Side chains at the interface of a phage connector minibinder

The starting design is a 74-residue minibinder that lays two helices against a mostly helical surface of its target, a phage gp6-like head-tail connector protein from a Candidatus Bathyarchaeota archaeon. All structures and binding effects here are computed predictions, with no experimental measurements behind them.

Target: MASVTPEGVRNRINLSSSDIDDPTVTEFIVDACAEVEIETGRTINYSSCLQAEAAAITNLAAIYCLVYISGGVASGLSYKIGSLSVSEAGSGPSLSGKADTLYREAQRLIERLRKPYLGRV

Starting design: SEEEEKREERKKRFLRILFMFAEAIERFIENGSGVSNDMLFLLIYMYLDRMERFKRYLANEGGEEEEEEERRRQ

Computed backbone of the complex, before any changes:
């Protein structure tokens, strides 16, 4: 069984607790869990769930964190977004590319979780 | 019931996230600062994709309610 944590979410996008605090990330984890439940028809305890469930929730929650930082810090936020891009090791994938990957991976996992492994129907 | 409350809570959370995306897109357009056009386009894509998924979910939920009501009438 796997668990979704604020630290795990922040690590997906290389954020620290000074960028976004645990209560805020936890709200996004709950939001992401709700979305995965809607999309898959499952009931999920994000504190003790399948690894595929935890990965989908973590990726979506990380995306929500990025959107929050982008929207919530817009007047002074260009430096945080820029700083995040730089701290991703300078020559790594762009922030938008990383977000796109997280989103596509989350959607792939959700599609696999919608039905038992008996098929895609 | 607890199940109905959970369904409504899930819908509220999904809608909250949609509003957050819309607000972020608005701020990016108004400020035009610090964030690449690629990130803005990705935000718009994700917003539209999530909107479409929410509409499909609501349509399925409505269809289930119609089927239940039709059975009761019969």
């Amino acid at each position: 069984m796997a668990s979704v944590t604020p630290e795990g979410v922040r690590n997906r996008i290389n954020l620290s607790s000074s960028d976004i605090d645990d209560p805020t990330v936890t709200e996004f984890i709950v939001d992401a869990c709700a979305e995965v439940e809607i999309e898959t028809g499952r009931t999920i305890n994000y504190s003790s769930c399948l690894q595929a469930e935890a990965a989908a929730i973590t990726n979506l929650a990380a995306i929500y964190c990025l959107v929050y930082i982008s929207g919530g810090v817009a007047s002074g936020l260009s430096y945080k977004i820029g700083s995040l891009s730089v701290s991703e090791a300078g020559s790594g994938p762009s922030l938008s590319g990383k977000a796109d990957t997280l989103y596509r991976e989350a959607q792939r996992l959700i599609e696999r979780l919608r039905k038992p492994y008996l098929g895609r129907v | 019931s607890e199940e109905e409350e959970k369904r409504e809570e899930r819908k509220k959370r999904f809608l909250r996230i949609l509003f957050m995306f819309a607000e972020a897109i608005e701020r990016f357009i108004e400020n035009g600062s610090g964030v690449s056009n690629d990130m803005l386009f990705l935000l718009i894509y994700m917003y539209l994709d999530r909107m479409e998924r929410f509409k499909r979910y609501l349509a399925n939920e409505g269809g289930e309610e119609e089927e239940e009501e039709e059975r009761r009438r019969q």

The binder's first helix sets arginines against the target's acidic E27, D31 and E37, and nonpolar residues against its F28, Y64 and V67. The second runs past the target's S96, Y103 and E35. Changes are always to the binder, and each variant is compared with the template, the best design so far.

What happens with G34H, L43V and M46L, where G34 grazes the target's I81, L43 touches its V67, and M46 its I63 and Y103? Predicted binding is essentially unchanged. H34 finds no lasting partner, V43 keeps the target's V67, and L46 keeps Y103 but loses I63.

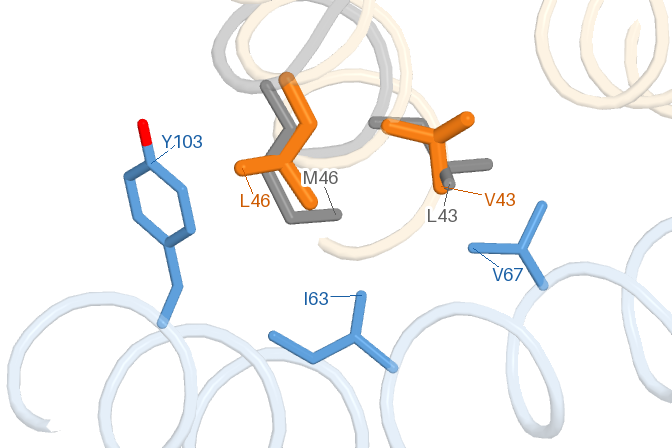
M46L and L43V near target I63, V67 and Y103, with old side chains gray, new ones orange and target residues blue. Each close-up shows one of several predicted models, with close polar atoms joined by dashes; the description keeps to bonds found in a majority of the models.

M20 nestles among the target's F28, Y64, V67 and Y68, so what does M20R do? It is predicted to diminish binding. Arginine retains only the target's F28, probably because its charge suits this largely aromatic patch poorly.

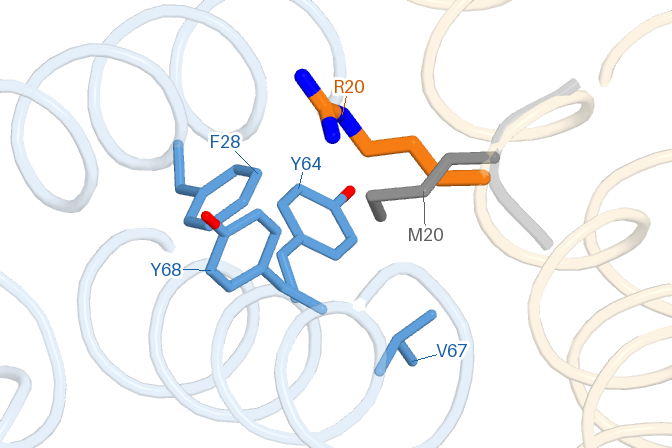
M20R with target F28, Y64, V67 and Y68.

R10 lies along the target's A34 and I38 and pairs with its E37, K11 brushes I38, and D49 hydrogen-bonds to Y103. How do R10I, K11M and D49E fare together? The variant is predicted to bind worse. I10 touches only the target's I38, M11 has no lasting contact, and E49 keeps the hydrogen bond. The lost salt bridge is a plausible cause, though it is not isolated.

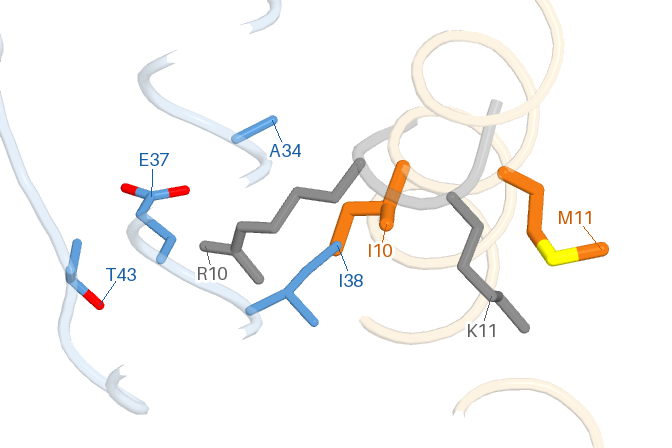
R10I and K11M with target A34, E37 and I38.

What of M39L with L43F, where the old residues touch the target's S96 and V67 respectively? The pair is predicted to boost binding and becomes the template. L39 stays against the target's S96, while F43 spreads across L66, V67 and S70. The ring may fill this surface better, but the two changes share the credit.

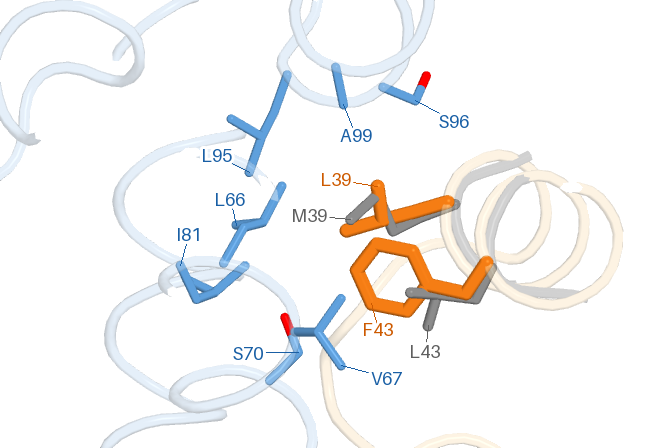
M39L and L43F with target L66, V67, S70 and S96.

D49 rests against the target's Y103 and hydrogen-bonds to it. How does D49E do alone? The model sees little difference, so aspartate stays. Glutamate preserves both interactions, suggesting that either length of acid serves.

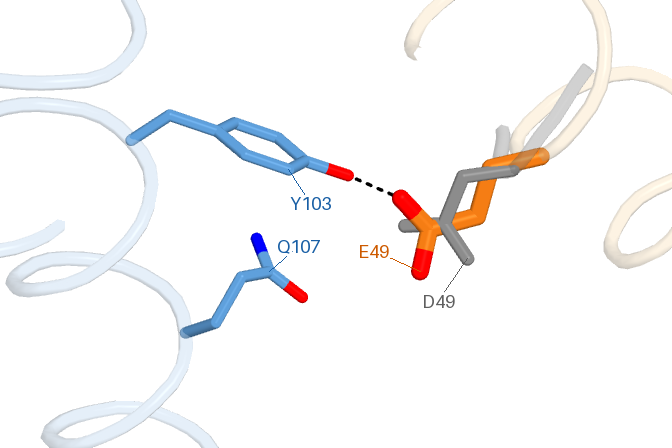
D49E with target Y103 and Q107.

L39 meets the target's S96, and L42 spans its S96, A99 and D100. What follows from L39F with L42V? This variant is less likely to bind, by the model. F39 adds the target's L95, but V42 reaches only S96, so the shorter side chain may give up more than the ring gains.

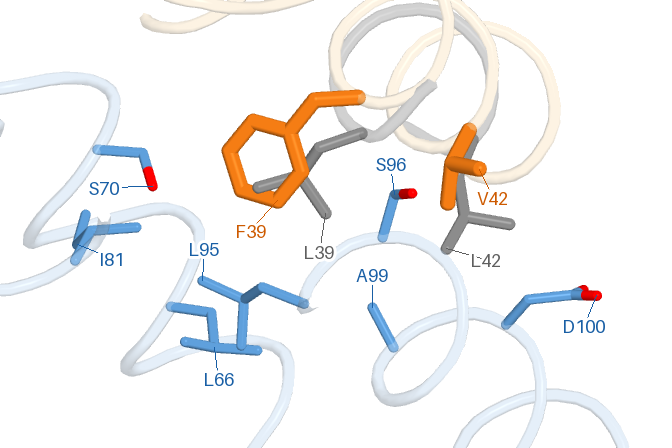
L39F and L42V with target L95, S96, A99 and D100.

R13 forms salt bridges with the target's E27 and D31 while lying along V30, D31 and A34. What is the effect of R13K? Binding is predicted to diminish. Lysine keeps the packing but loses the salt bridges, which appear to need arginine's reach and broad charged tip.

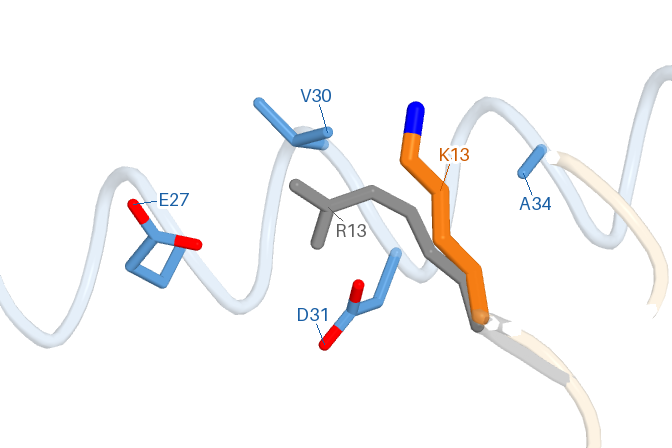
R13K with target E27, V30, D31 and A34.

How do R27W and D38Y turn out, given that R27 only skims the target's G71 and V73, and D38 its S96? They are predicted to bind worse than the template does. W27 meets the target's S70, G71 and S78, and Y38 meets S96, which the binder's L39 no longer touches. These contacts do not clearly explain the decline.

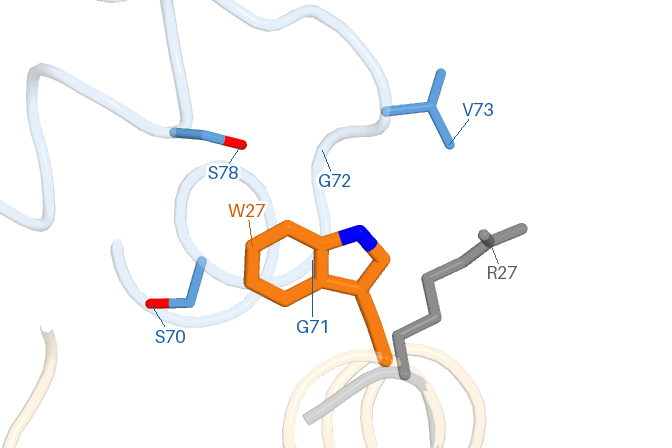
R27W with target S70, G71 and S78.

R50 pairs with the target's E35 and also leans on and hydrogen-bonds to its Y103. What does R50K bring? The variant is predicted to bind better and takes over as the template. K50 keeps just the salt bridge to the target's E35. A slimmer cation may fit more comfortably, though the contacts alone do not show why.

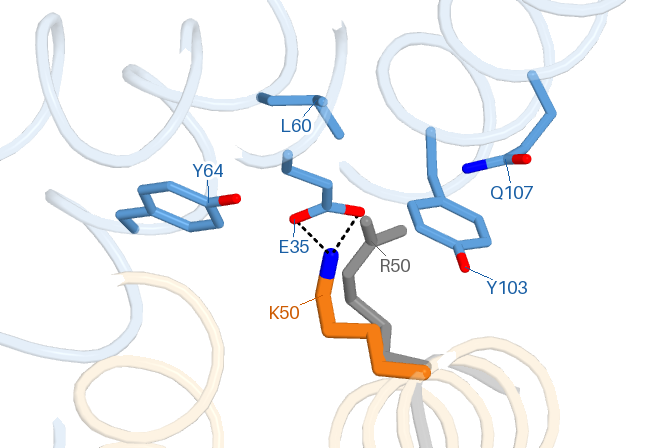
R50K with target E35 and Y103.

F43 covers the target's L66, V67 and S70, K50 pairs with its E35, and N60 has no regular partner. What about F43Q, K50Q and N60K? Together they are predicted to diminish binding. Q43 touches the target's V67 and hydrogen-bonds to S70, Q50 hydrogen-bonds to E35, and K60 stays free. Hydrogen bonds may be poor compensation for a ring and a salt bridge.

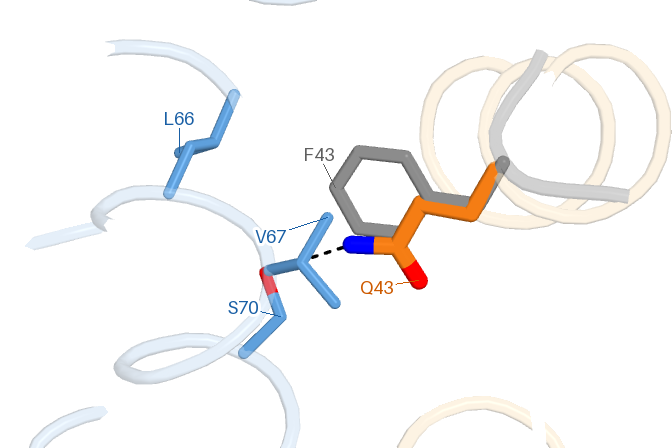
F43Q with target L66, V67 and S70.

What does M20L do where methionine contacts the target's F28, Y64, V67 and Y68? Predicted binding holds level, and the template stands. Leucine touches the same residues, so unlike arginine it seems to supply the nonpolar surface this patch favors.

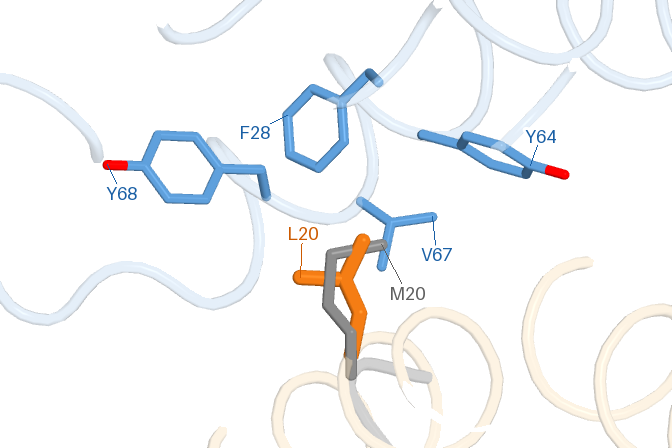
M20L with target F28, Y64, V67 and Y68.

And if M20L at that patch comes with R27F, replacing an arginine that touches the target's G71 and hydrogen-bonds to its backbone? The prediction again hardly moves. L20 keeps its neighbors and F27 lies over the target's G71 and G72, suggesting that the hydrogen bond is replaceable.

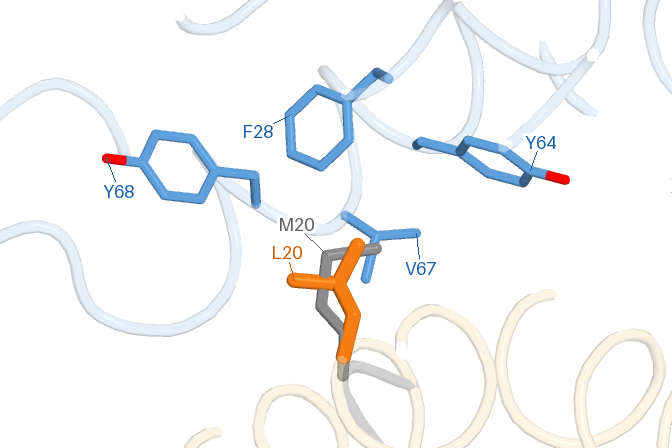
M20L with target F28, Y64, V67 and Y68.

I17 touches the target's F28, D31 and Y64, D49 hydrogen-bonds to its Y103, and K50 pairs with its E35. Where do I17R, D49Y and K50L lead? The variant is far less likely to bind, by the model, which cannot place it reliably on the target. With no contacts to read, one can only suspect the new charge beside aromatic rings or the lost salt bridge.

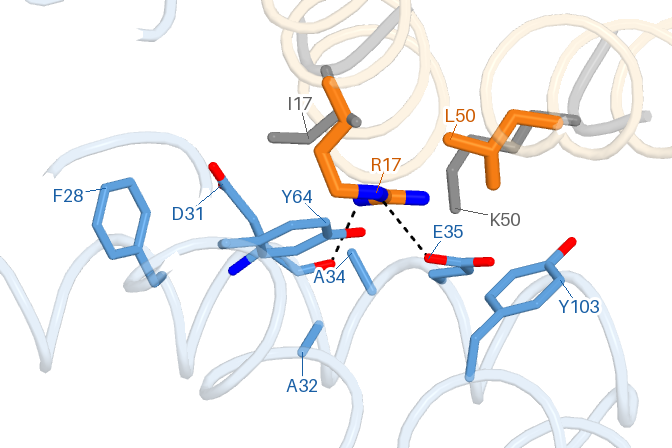
I17R and K50L with target F28, D31, E35 and Y64.

What happens with K50W alone, at the lysine paired with the target's E35? It is predicted to bind much worse. Tryptophan hydrogen-bonds to E35 and presses against the target's L60, Y64 and Y103. The added contact evidently does not offset the lost charge, and the bulk may crowd the site.

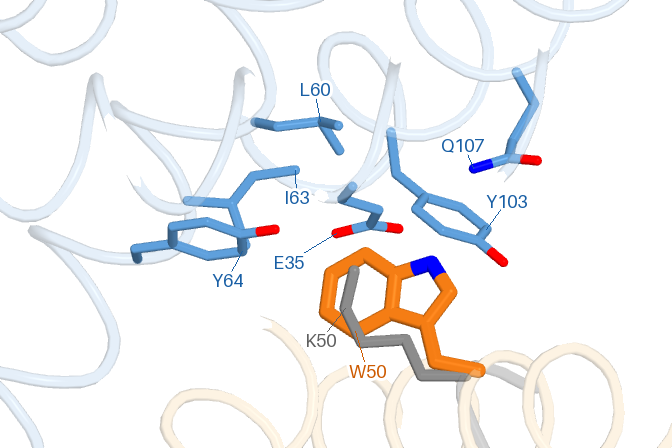
K50W with target E35, L60, Y64 and Y103.

The binder's M20 occupies the aromatic patch and its F28 touches the target's S70, while R53 pairs with the target's E39, hydrogen-bonds to Q107 and sits near the like-charged R114. How do M20L, F28M and R53K combine? They are predicted to boost binding, and all enter the template. L20 keeps the patch, M28 meets the target's A74, and the binder's A24 now reaches V67. K53 still touches the target's E39 and bonds to Q107, shedding both the salt bridge and the close approach to R114. Since M20L alone is neutral, the gain probably involves F28M, R53K or both.

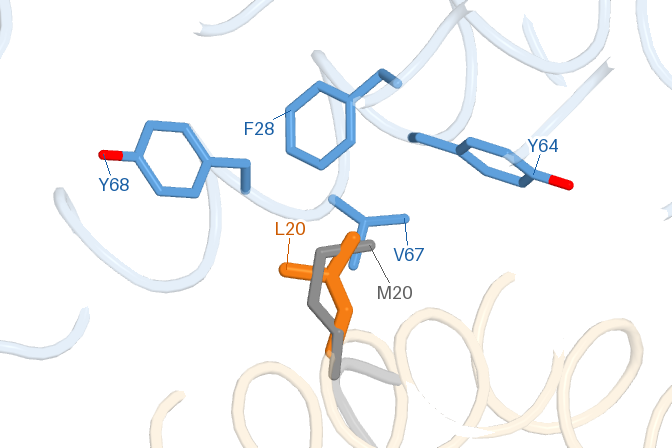
M20L with target F28, Y64, V67 and Y68.

What does R13D do at the arginine bridging the target's E27 and D31? It is predicted to diminish binding. Aspartate still touches the target's D31 and A34, but the salt bridges are gone, and acid beside acid probably adds repulsion.

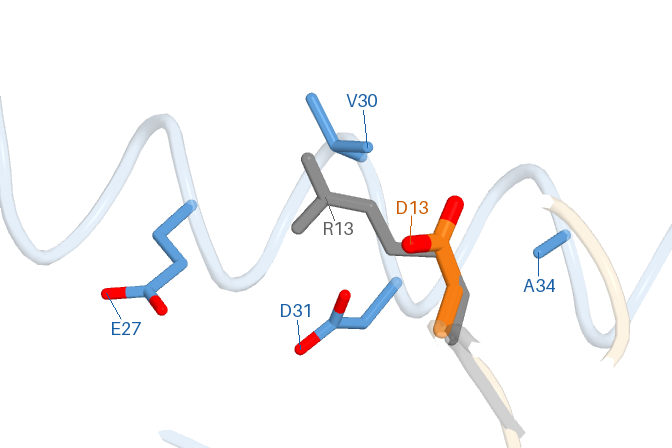
R13D with target E27, D31 and A34.

How does R13L fare between those same target acids? This variant is also predicted to bind worse. Leucine touches only the target's A34. Lysine, aspartate and leucine all lose the salt bridges, which points to these as the reason arginine is favored.

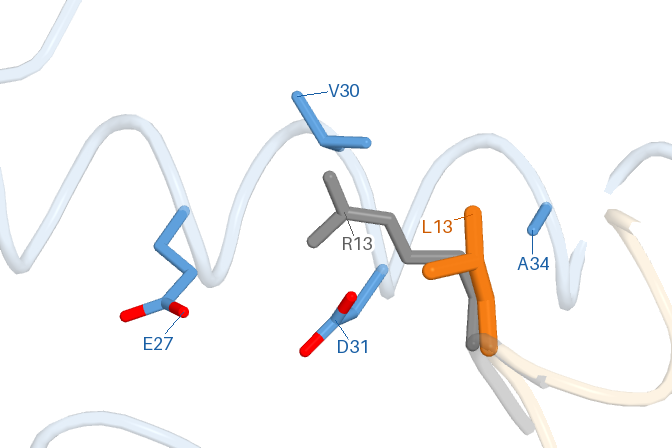
R13L with target E27, D31 and A34.

L42 spans the target's S96, A99 and D100, M46 its I63, A99 and Y103, and K50 pairs with its E35. What results from L42F, M46F and K50R? The model finds the variant far less likely to bind. Both rings reach the target's I63 and Y103, and R50 pairs with E35 and E39, but the binder's L20 loses Y64, V67 and Y68. Combined bulk on the second helix may lever the first away from its patch.

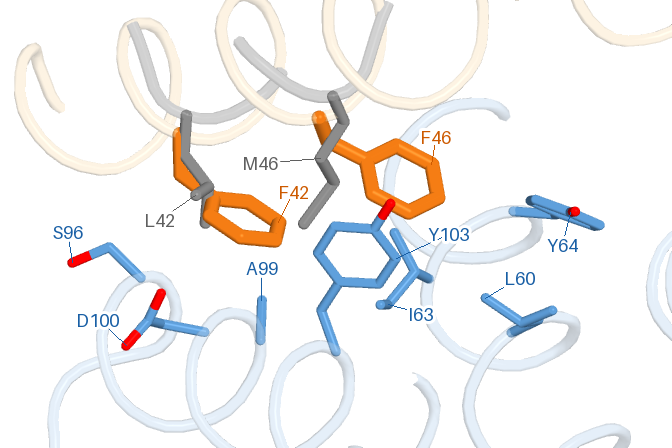
L42F and M46F with target I63, Y64, A99 and Y103.

V35 lightly brushes the target's S70, V73 and A74, and L42 lies over its S96, A99 and D100. What do V35L and L42R do? Predicted binding stays about even, so neither is kept. L35 settles against the target's S70 and V73, while R42 trades S96 and A99 for a salt bridge with D100. Gains and losses may cancel.

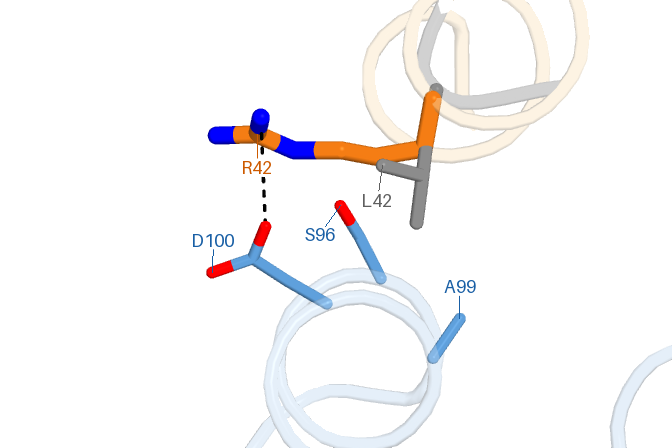
L42R with target S96, A99 and D100.

The best design carries M20L, F28M, M39L, L43F, R50K and R53K. It is predicted to bind far better than the start, with a confidently modelled interface.

Final design: SEEEEKREERKKRFLRILFLFAEAIERMIENGSGVSNDLLFLFIYMYLDKMEKFKRYLANEGGEEEEEEERRRQ

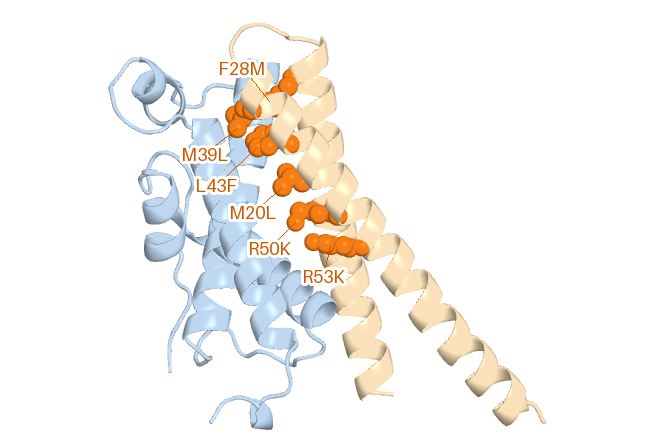
The final complex, with the target pale blue, the binder pale orange and side chains that differ from the start as orange spheres.

For this target, the predictions favor a nonpolar center flanked by positive charges. The clearest preferences on the binder are arginine at 13 for the target's E27 and D31, leucine or methionine at 20 for its aromatic patch, and lysine at 50 for its E35. Evidence from combined changes supports keeping the binder's R10 by the target's E37, I17 by Y64, F43 over L66 and V67, and the moderately sized L42 and M46 near A99, along with M28, L39 and K53. Either acid suits binder position 49, facing the target's Y103. The predictions argue against replacing R13, putting arginine at 20 or tryptophan at 50, and loading 42, 46 and 50 with bulk together, even when doing so adds contacts.